User: An exposed methionine sits on a helix of my target, small ribosomal subunit protein uS10 from Methanocaldococcus jannaschii. What makes a minibinder better at the site around it?

Target: MQRARIKLSSTDHKVLDEICRQIKEIAEKTGVDISGPIPLPTKVLRVVTRKSPDGEGSSTFDRWTMKIHKRLIDIDADERALRHIMKIRIPDNVQIEIQFK

Starting design: DEYEYYNGEPTRRDRRLIRRRERILRRLERLADRLDEGLSRRTFRRMRRLFRRYDRVQERLGGVDLERRIRAVNRQAVIKLRYNIELFILRRQ

Backbone model:
């Protein structure tokens, strides 16, 4: 059976693990094969932002470190499983993408 | 791995682009909600055009308003996931 690869990313690892739990539950209910969730390396981003929005004299800026946690899941591309996956509520602090192989 | 974002005040032009991005996202969300109702080739074409328009608006905004940018990208990604799943299912029928 053709496989689907799901990538999940967020600064909040608890939210990722909950979504991964729901995907595993769907795989169990629909009887499809699932691999993962595999924790991928956390991406560390350096972000530069202005500290003052009013643009005082010389702009001050701040440097932030963002940690982006990542999870990978491979699952059978079964129609029932995929339709359940579509209905999962994905909050706007989580990036999700799917690729069919 | 370094990314630069500017969290400065949006210009009048930026605010118009942010509103345009929101309108595109709302249209995409409405179309995605109707994907279960019997998809037409017309609906897929309309969504594909809106994804392209979204990309152009996002490119013109650049790094303006990091927090809103991230939320918009994530919302668009959920819609694109639904679109890709429905397209996959229909092509196998």
């Amino acid at each position: 059976m053709q496989r689907a690869r799901i990538k999940l990313s967020s600064t909040d690892h608890k939210v990722l693990d909950e979504i991964c739990r729901q995907i595993k539950e769907i795989a169990e209910k629909t009887g499809v094969d699932i691999s993962g969730p595999i924790p991928l390396p956390t991406k560390v981003l350096r972000v530069v932002t202005r500290k003052s929005p009013d643009g005082e004299g010389s702009s001050t800026f701040d440097r932030w470190t963002m940690k982006i946690h990542k999870r990978l899941i491979d699952i059978d591309a079964d129609e029932r499983a995929l339709r359940h996956i579509m209905k999962i509520r994905i909050p706007d602090n989580v990036q999700i993408e799917i690729q069919f192989k | 791995d370094e990314y630069e974002y500017y969290n400065g005040e949006p210009t009048r032009r930026d605010r118009r682009l942010i509103r345009r991005r929101e309108r595109i996202l709302r249209r995409l969300e409405r179309l995605a909600d109707r994907l279960d109702e019997g998809l037409s080739r017309r609906t897929f074409r309309r969504m594909r055009r809106l994804f392209r328009r979204y990309d152009r608006v996002q490119e013109r905004l650049g790094g303006v308003d990091l927090e809103r940018r991230i939320r918009a990208v994530n919302r668009q990604a959920v819609i694109k996931l639904r679109y890709n799943i429905e397209l996959f299912i229909l092509r196998r029928q």

Reply: Every structure and binding verdict here comes from computation, with no experiment behind it. The binder's third helix lies across that methionine, target M86, while its first strand pairs with the target strand around R46 and V48. Each mutant is built from, and compared with, the best design so far.

User: What do N74→Q and N84→Y do in the third helix? Binder N74 hydrogen-bonds to the backbone of target D92 and touches V94 and Q95; N84 grazes target I98 and F100.

Reply: This mutant is predicted to bind far worse. Q74 keeps the hydrogen bond but trades target V94 and Q95 for N93, while Y84 stays marginal. The longer amide may fit poorly, though either replacement could be responsible.

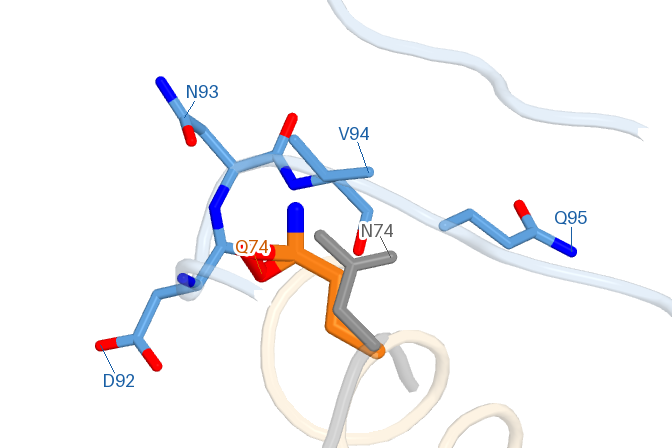
Binder N74→Q beside target D92, N93, V94 and Q95, with the old side chain gray, the new one orange and target residues blue. In every panel, a dashed line is a polar contact in that particular model; the discussion ignores those that don't recur across predictions.

User: And Q76→L with L81→S? Binder Q76 has no stable contact, while L81 rests against target I96, E97 and I98.

Reply: Predicted binding is about the same, so neither is kept. Serine reaches only target I98, suggesting that leucine's other contacts are dispensable.

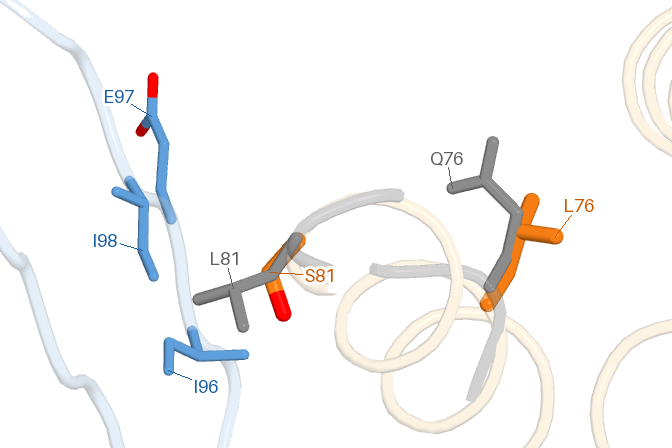
Binder L81→S and Q76→L, with target I96, E97 and I98.

User: What about D1→G with R82→N? Binder D1 skims target K43 through R46, and R82 leans on target M86.

Reply: The pair is predicted to bind worse, though with some doubt. N82 still meets target M86 and G1 stays peripheral. Binder N7 loses target T49, but other contacts form, leaving no clear cause.

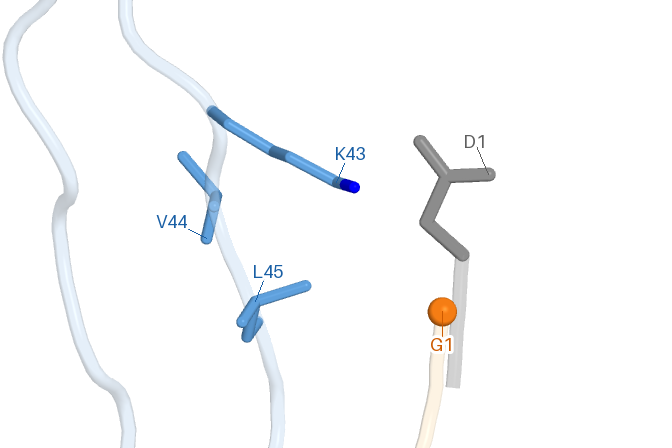
Binder D1→G near target K43, V44 and L45.

User: How does N74→M fare alone, replacing the amide that bonds to target D92?

Reply: It is predicted to bind worse. Methionine touches target D92 through Q95 but loses the hydrogen bond. Since the glutamine mutant keeps that bond and also suffers, asparagine's length and polarity may both matter.

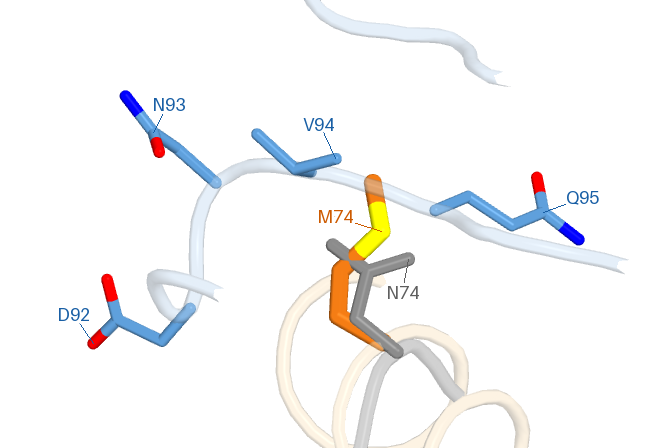
Binder N74→M against target D92, N93, V94 and Q95.

User: Suppose R82→F comes with I89→N. Binder R82 contacts target M86, and I89 contacts target E79 and R83.

Reply: The prediction is far worse binding. The binder cannot be placed reliably, so there are no new contacts to interpret. Losing isoleucine's nonpolar bulk is one possible cause, but the replacements are not separated.

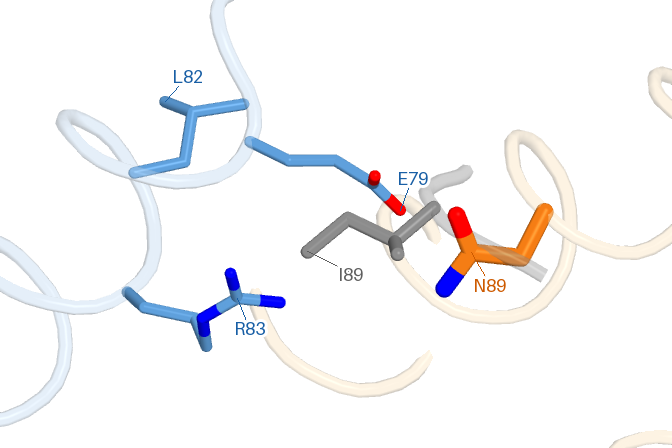
Binder I89→N with target E79, L82 and R83.

User: What happens with L81→F, at the leucine lying on target I96, E97 and I98?

Reply: This mutant is predicted to bind slightly better and becomes the best design so far. The ring keeps those contacts and adds target I6 and I85, probably covering a little more hydrophobic surface.

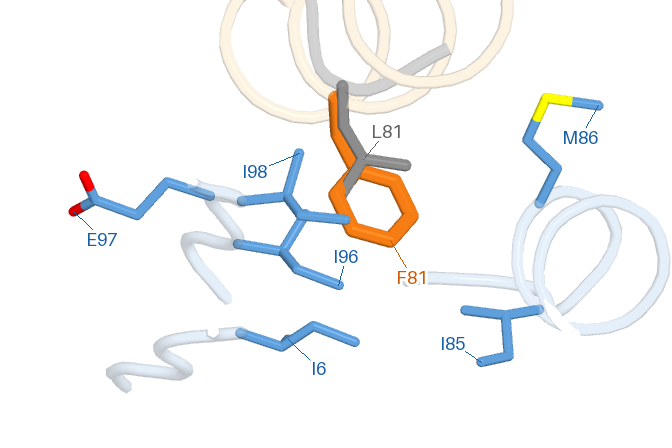
Binder L81→F among target I6, I85, M86, I96, E97 and I98.

User: And R92→H, near the end of the third helix, where arginine hydrogen-bonds to target Q2?

Reply: Predicted binding hardly changes, and R92 stays. Histidine also bonds to target Q2, so either polar side chain seems adequate.

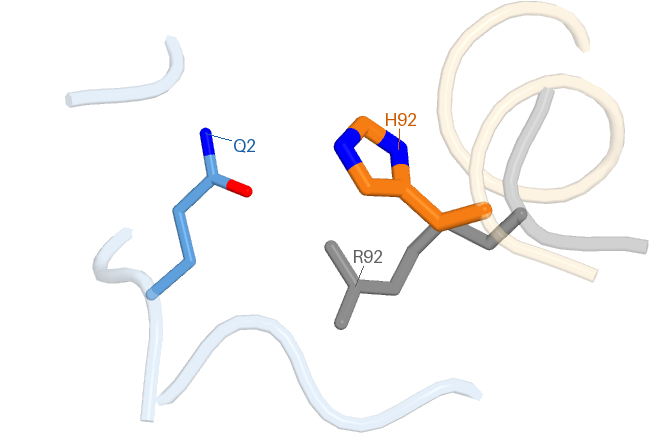
Binder R92→H beside target Q2.

User: What of G8→M with N84→Q? Binder G8, in a loop, brushes target R50, and N84 brushes target I98 and F100.

Reply: Together they are predicted to bind better, and both carry forward. M8 has no stable contact and Q84 remains marginal, but the strand pairing shifts: binder Y5 gains target L45 and a backbone bond to R46, and binder Y6 meets target V48, while binder D1 and Y3 each lose a backbone bond. The benefit may be indirect, and neither replacement can claim it alone.

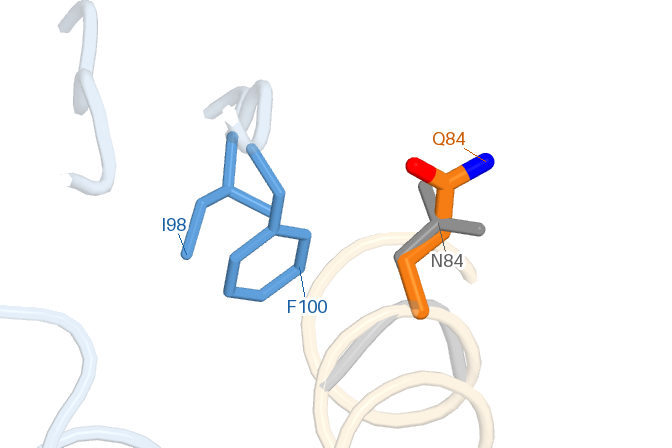
Binder N84→Q near target I98 and F100.

User: How about D1→G with Q58→M? Binder D1 now shares a backbone hydrogen bond with target V44; Q58, in the second helix, has no lasting contact.

Reply: This mutant is predicted to bind worse. Neither new residue holds the target, binder Y3 and Y5 lose target L45, and Y3 loses its backbone bond to target R46. The strand pairing may be fraying.

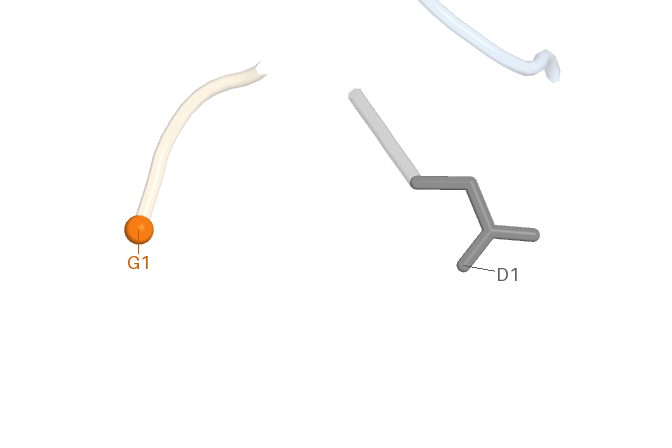
Binder D1→G, with the old binder laid onto the new pose and no target residue close enough to draw.

User: Consider N7→D with I89→M. Binder N7 pairs with the backbone of target V48 and both touches and hydrogen-bonds to T49; I89 meets target E79 and R83.

Reply: They are predicted to bind about equally well as the best design so far, and neither is adopted. D7 keeps the backbone bond but loses target T49, while M89 adds target L82. A loss and a gain could be cancelling.

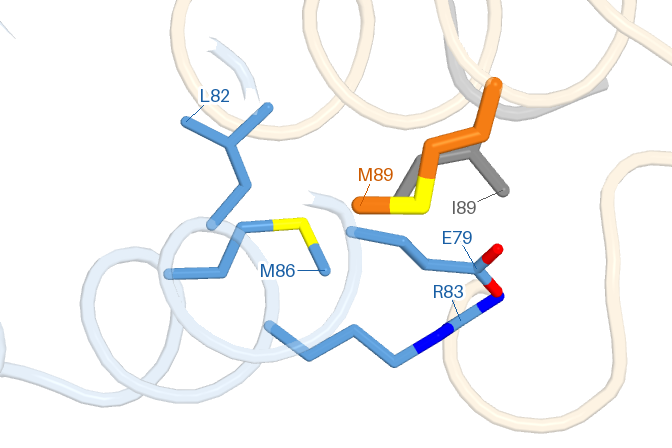
Binder I89→M with target E79, L82, R83 and M86.

User: What do V78→N and R82→Y do? The old residues touch target I90 and M86, respectively.

Reply: Worse binding is predicted. N78 hydrogen-bonds to the backbone of target V94 and I96 but leaves I90, while Y82 keeps target M86. The new bonds may not repay burying an amide in valine's place, although tyrosine could contribute to the decline.

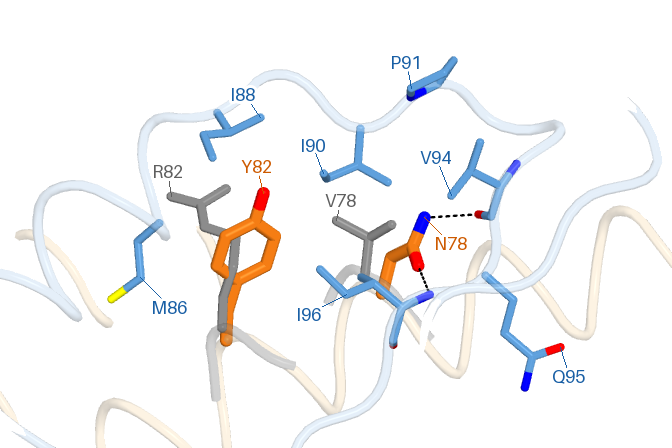
Binder V78→N and R82→Y among target M86, I88, I90, P91, V94, Q95 and I96.

User: And V73→K, where valine only grazes target Q95?

Reply: No real change is predicted, so V73 remains. Lysine also just grazes target Q95, as might be expected at the interface's rim.

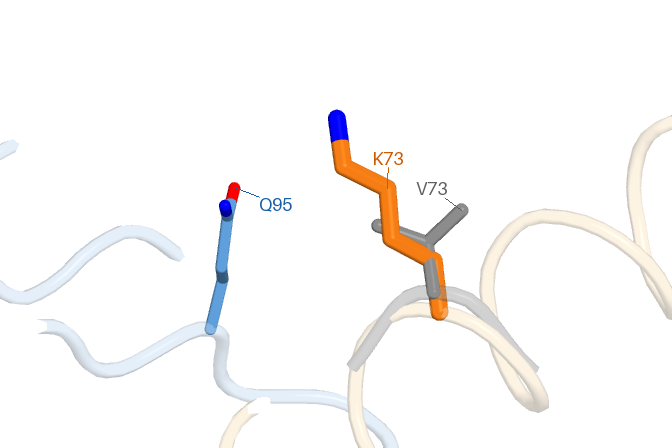
Binder V73→K near target Q95.

User: In the strand, binder E4 touches target V48 and forms a salt bridge with R63. What does E4→Y do?

Reply: It is predicted to bind similarly and is not kept. Tyrosine gives up both contacts and lies against target R46, perhaps an even exchange.

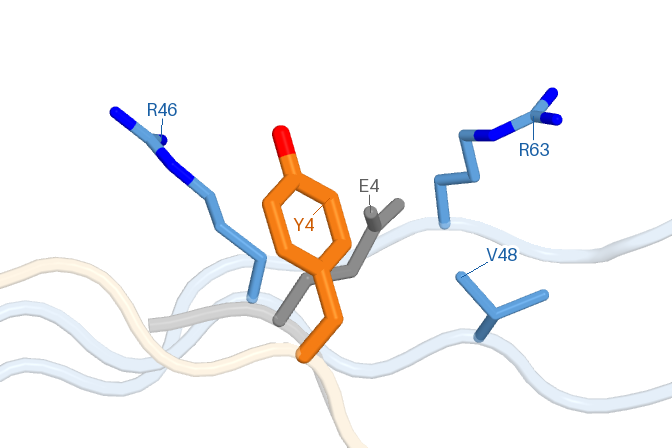
Binder E4→Y with target R46, V48 and R63.

User: What about D1→G alone, given aspartate's backbone bond to target V44?

Reply: Predicted binding stays level, and D1 is retained. Glycine loses the bond and merely skims target K43 and V44. This suggests that the earlier setback with Q58→M comes from that replacement or from the combination.

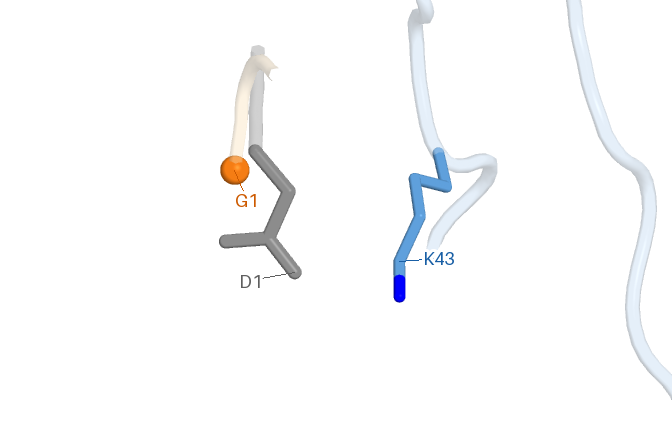
Binder D1→G beside target K43.

User: How do E4→Q and A77→W fare? Binder E4 contacts target V48 and R63, while binder A77 lightly touches target Q95 and I96.

Reply: This mutant is predicted to bind far worse. W77 presses on target Q95 and E97, Q4 loses the salt bridge, and binder Y3 and Y5 lose their backbone bonds to target R46. Because E4→Y sheds that bridge harmlessly, tryptophan's bulk is the likelier cause, though it is not tested alone.

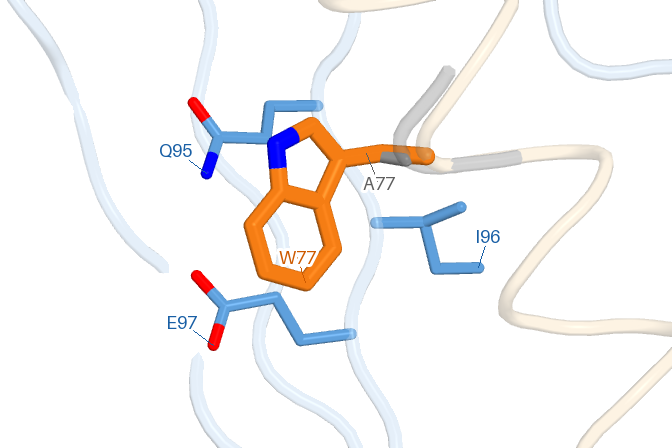
Binder A77→W against target Q95, I96 and E97.

User: And N7→G, at the asparagine that holds target T49 and pairs with the V48 backbone?

Reply: Far worse binding is predicted. Glycine makes backbone bonds to target V48 and R50 but loses T49. Aspartate also loses T49 in a mutant that holds level, so glycine's flexibility may be the larger problem, loosening the strand.

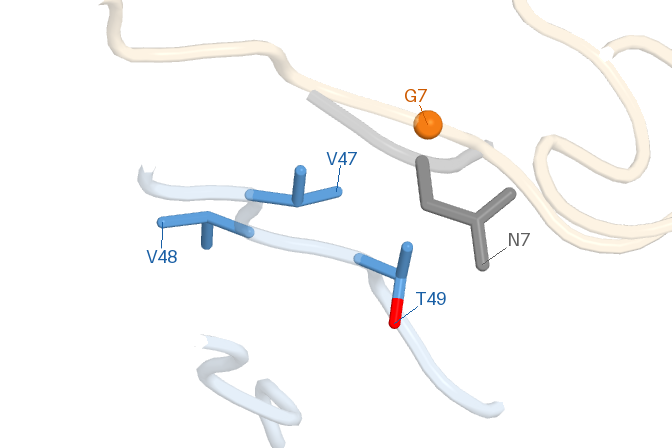
Binder N7→G beside target V47, V48 and T49.

User: What about R71→N with F88→Q? Binder R71 touches target D92, and F88 sits among target Q2, A77, L82 and F100.

Reply: The mutant is predicted to bind about as well, and is not carried forward. N71 nearly leaves target D92, while Q88 keeps target F100 and hydrogen-bonds to Q2. That bond may offset some lost packing.

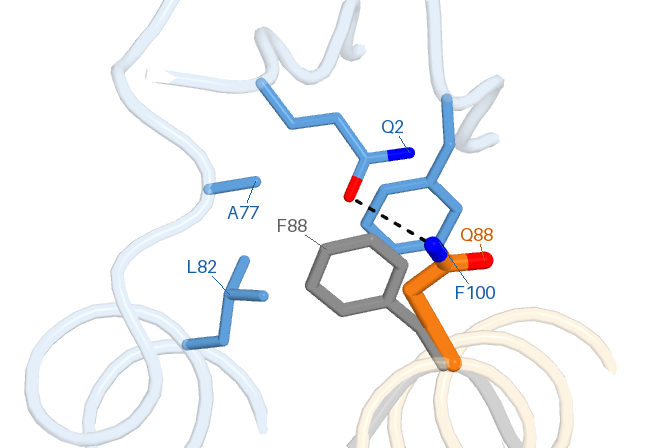
Binder F88→Q among target Q2, A77, L82 and F100.

User: Suppose F81→A comes with E86→L. Binder F81 contacts target I6, I85, I96 and I98; E86 forms a salt bridge with target R83.

Reply: This pair is predicted to bind slightly better, giving a new best design so far. A81 only grazes target I96 and I98, while L86 exchanges the salt bridge for contact with target M86. Leucine against methionine is a plausible hydrophobic gain that may outweigh losing the ring, but neither replacement is isolated.

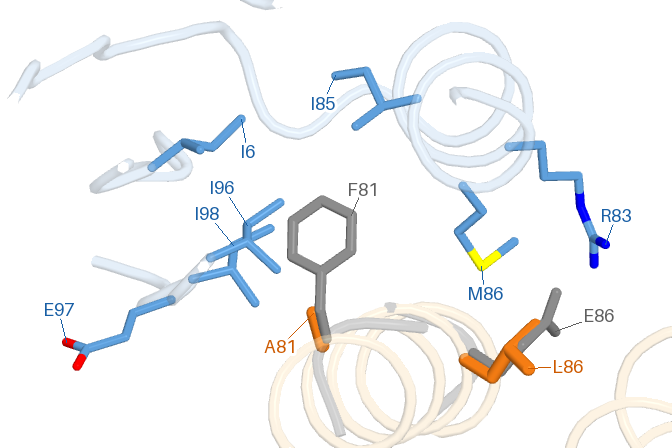
Binder F81→A and E86→L with target I6, R83, I85, M86, I96, E97 and I98.

User: What does E4→Y do in this design, where glutamate still meets target V48 and R63?

Reply: Predicted binding is essentially unchanged, so E4 stays. Tyrosine again moves to target R46, suggesting that the salt bridge is replaceable.

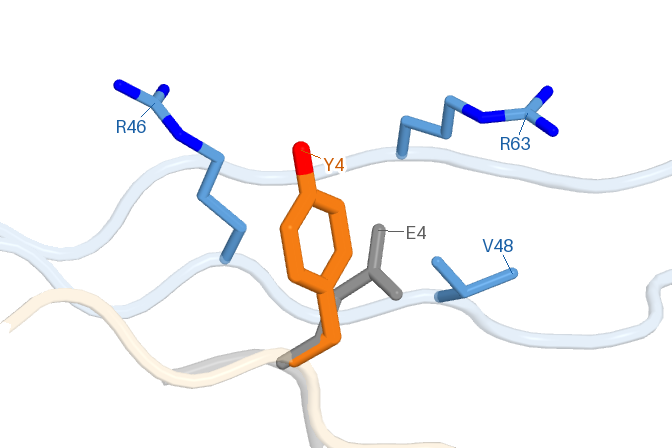
Binder E4→Y near target R46, V48 and R63.

User: Which design comes out best overall?

Reply: The one carrying G8→M, L81→A, N84→Q and E86→L, which is predicted to bind far better than the start, in a confidently modelled complex.

Final design: DEYEYYNMEPTRRDRRLIRRRERILRRLERLADRLDEGLSRRTFRRMRRLFRRYDRVQERLGGVDLERRIRAVNRQAVIKARYQILLFILRRQ

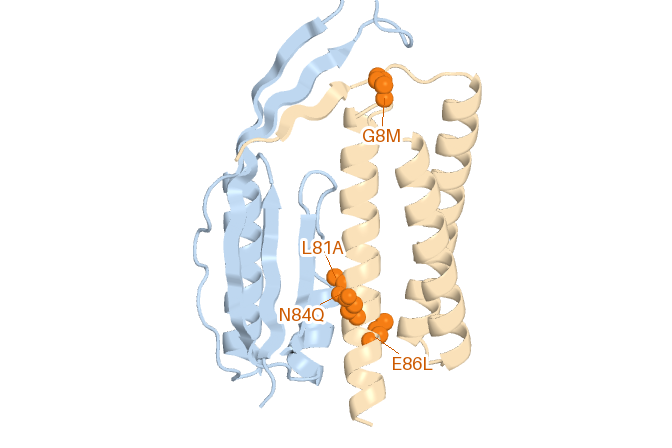
The whole final complex, with the target pale blue, the binder pale orange and side chains that differ from the start as orange spheres.

User: So what does this target want from a binder?

Reply: The predictions favor a paired strand working together with a largely hydrophobic helix face. In the strand, binder Y3, Y5 and N7 make backbone bonds to target R46, V48 and R50, with the tyrosines covering target L45. Position 7 does poorly as glycine, whereas position 4 accepts glutamate or tyrosine and position 1 tolerates glycine.

On the helix, they favor asparagine at binder position 74, bonding to the backbone of target D92. Nonpolar side chains follow: binder V78 on target I90 and I96, binder I85 and L86 around target M86, and binder I89 against target E79 and R83. Binder F88 covers target L82 and F100, although a mutant with glutamine there holds level, and position 81 can be large or small. Binder M8 and Q84 are favored as a pair despite little direct contact.

Besides glycine at 7, the predictions argue against methionine at 74. Less certainly, since each comes with a second replacement, they disfavor glutamine at 74, tryptophan at 77, asparagine at 78 or 89, tyrosine at 84, methionine at 58 and replacing binder R82.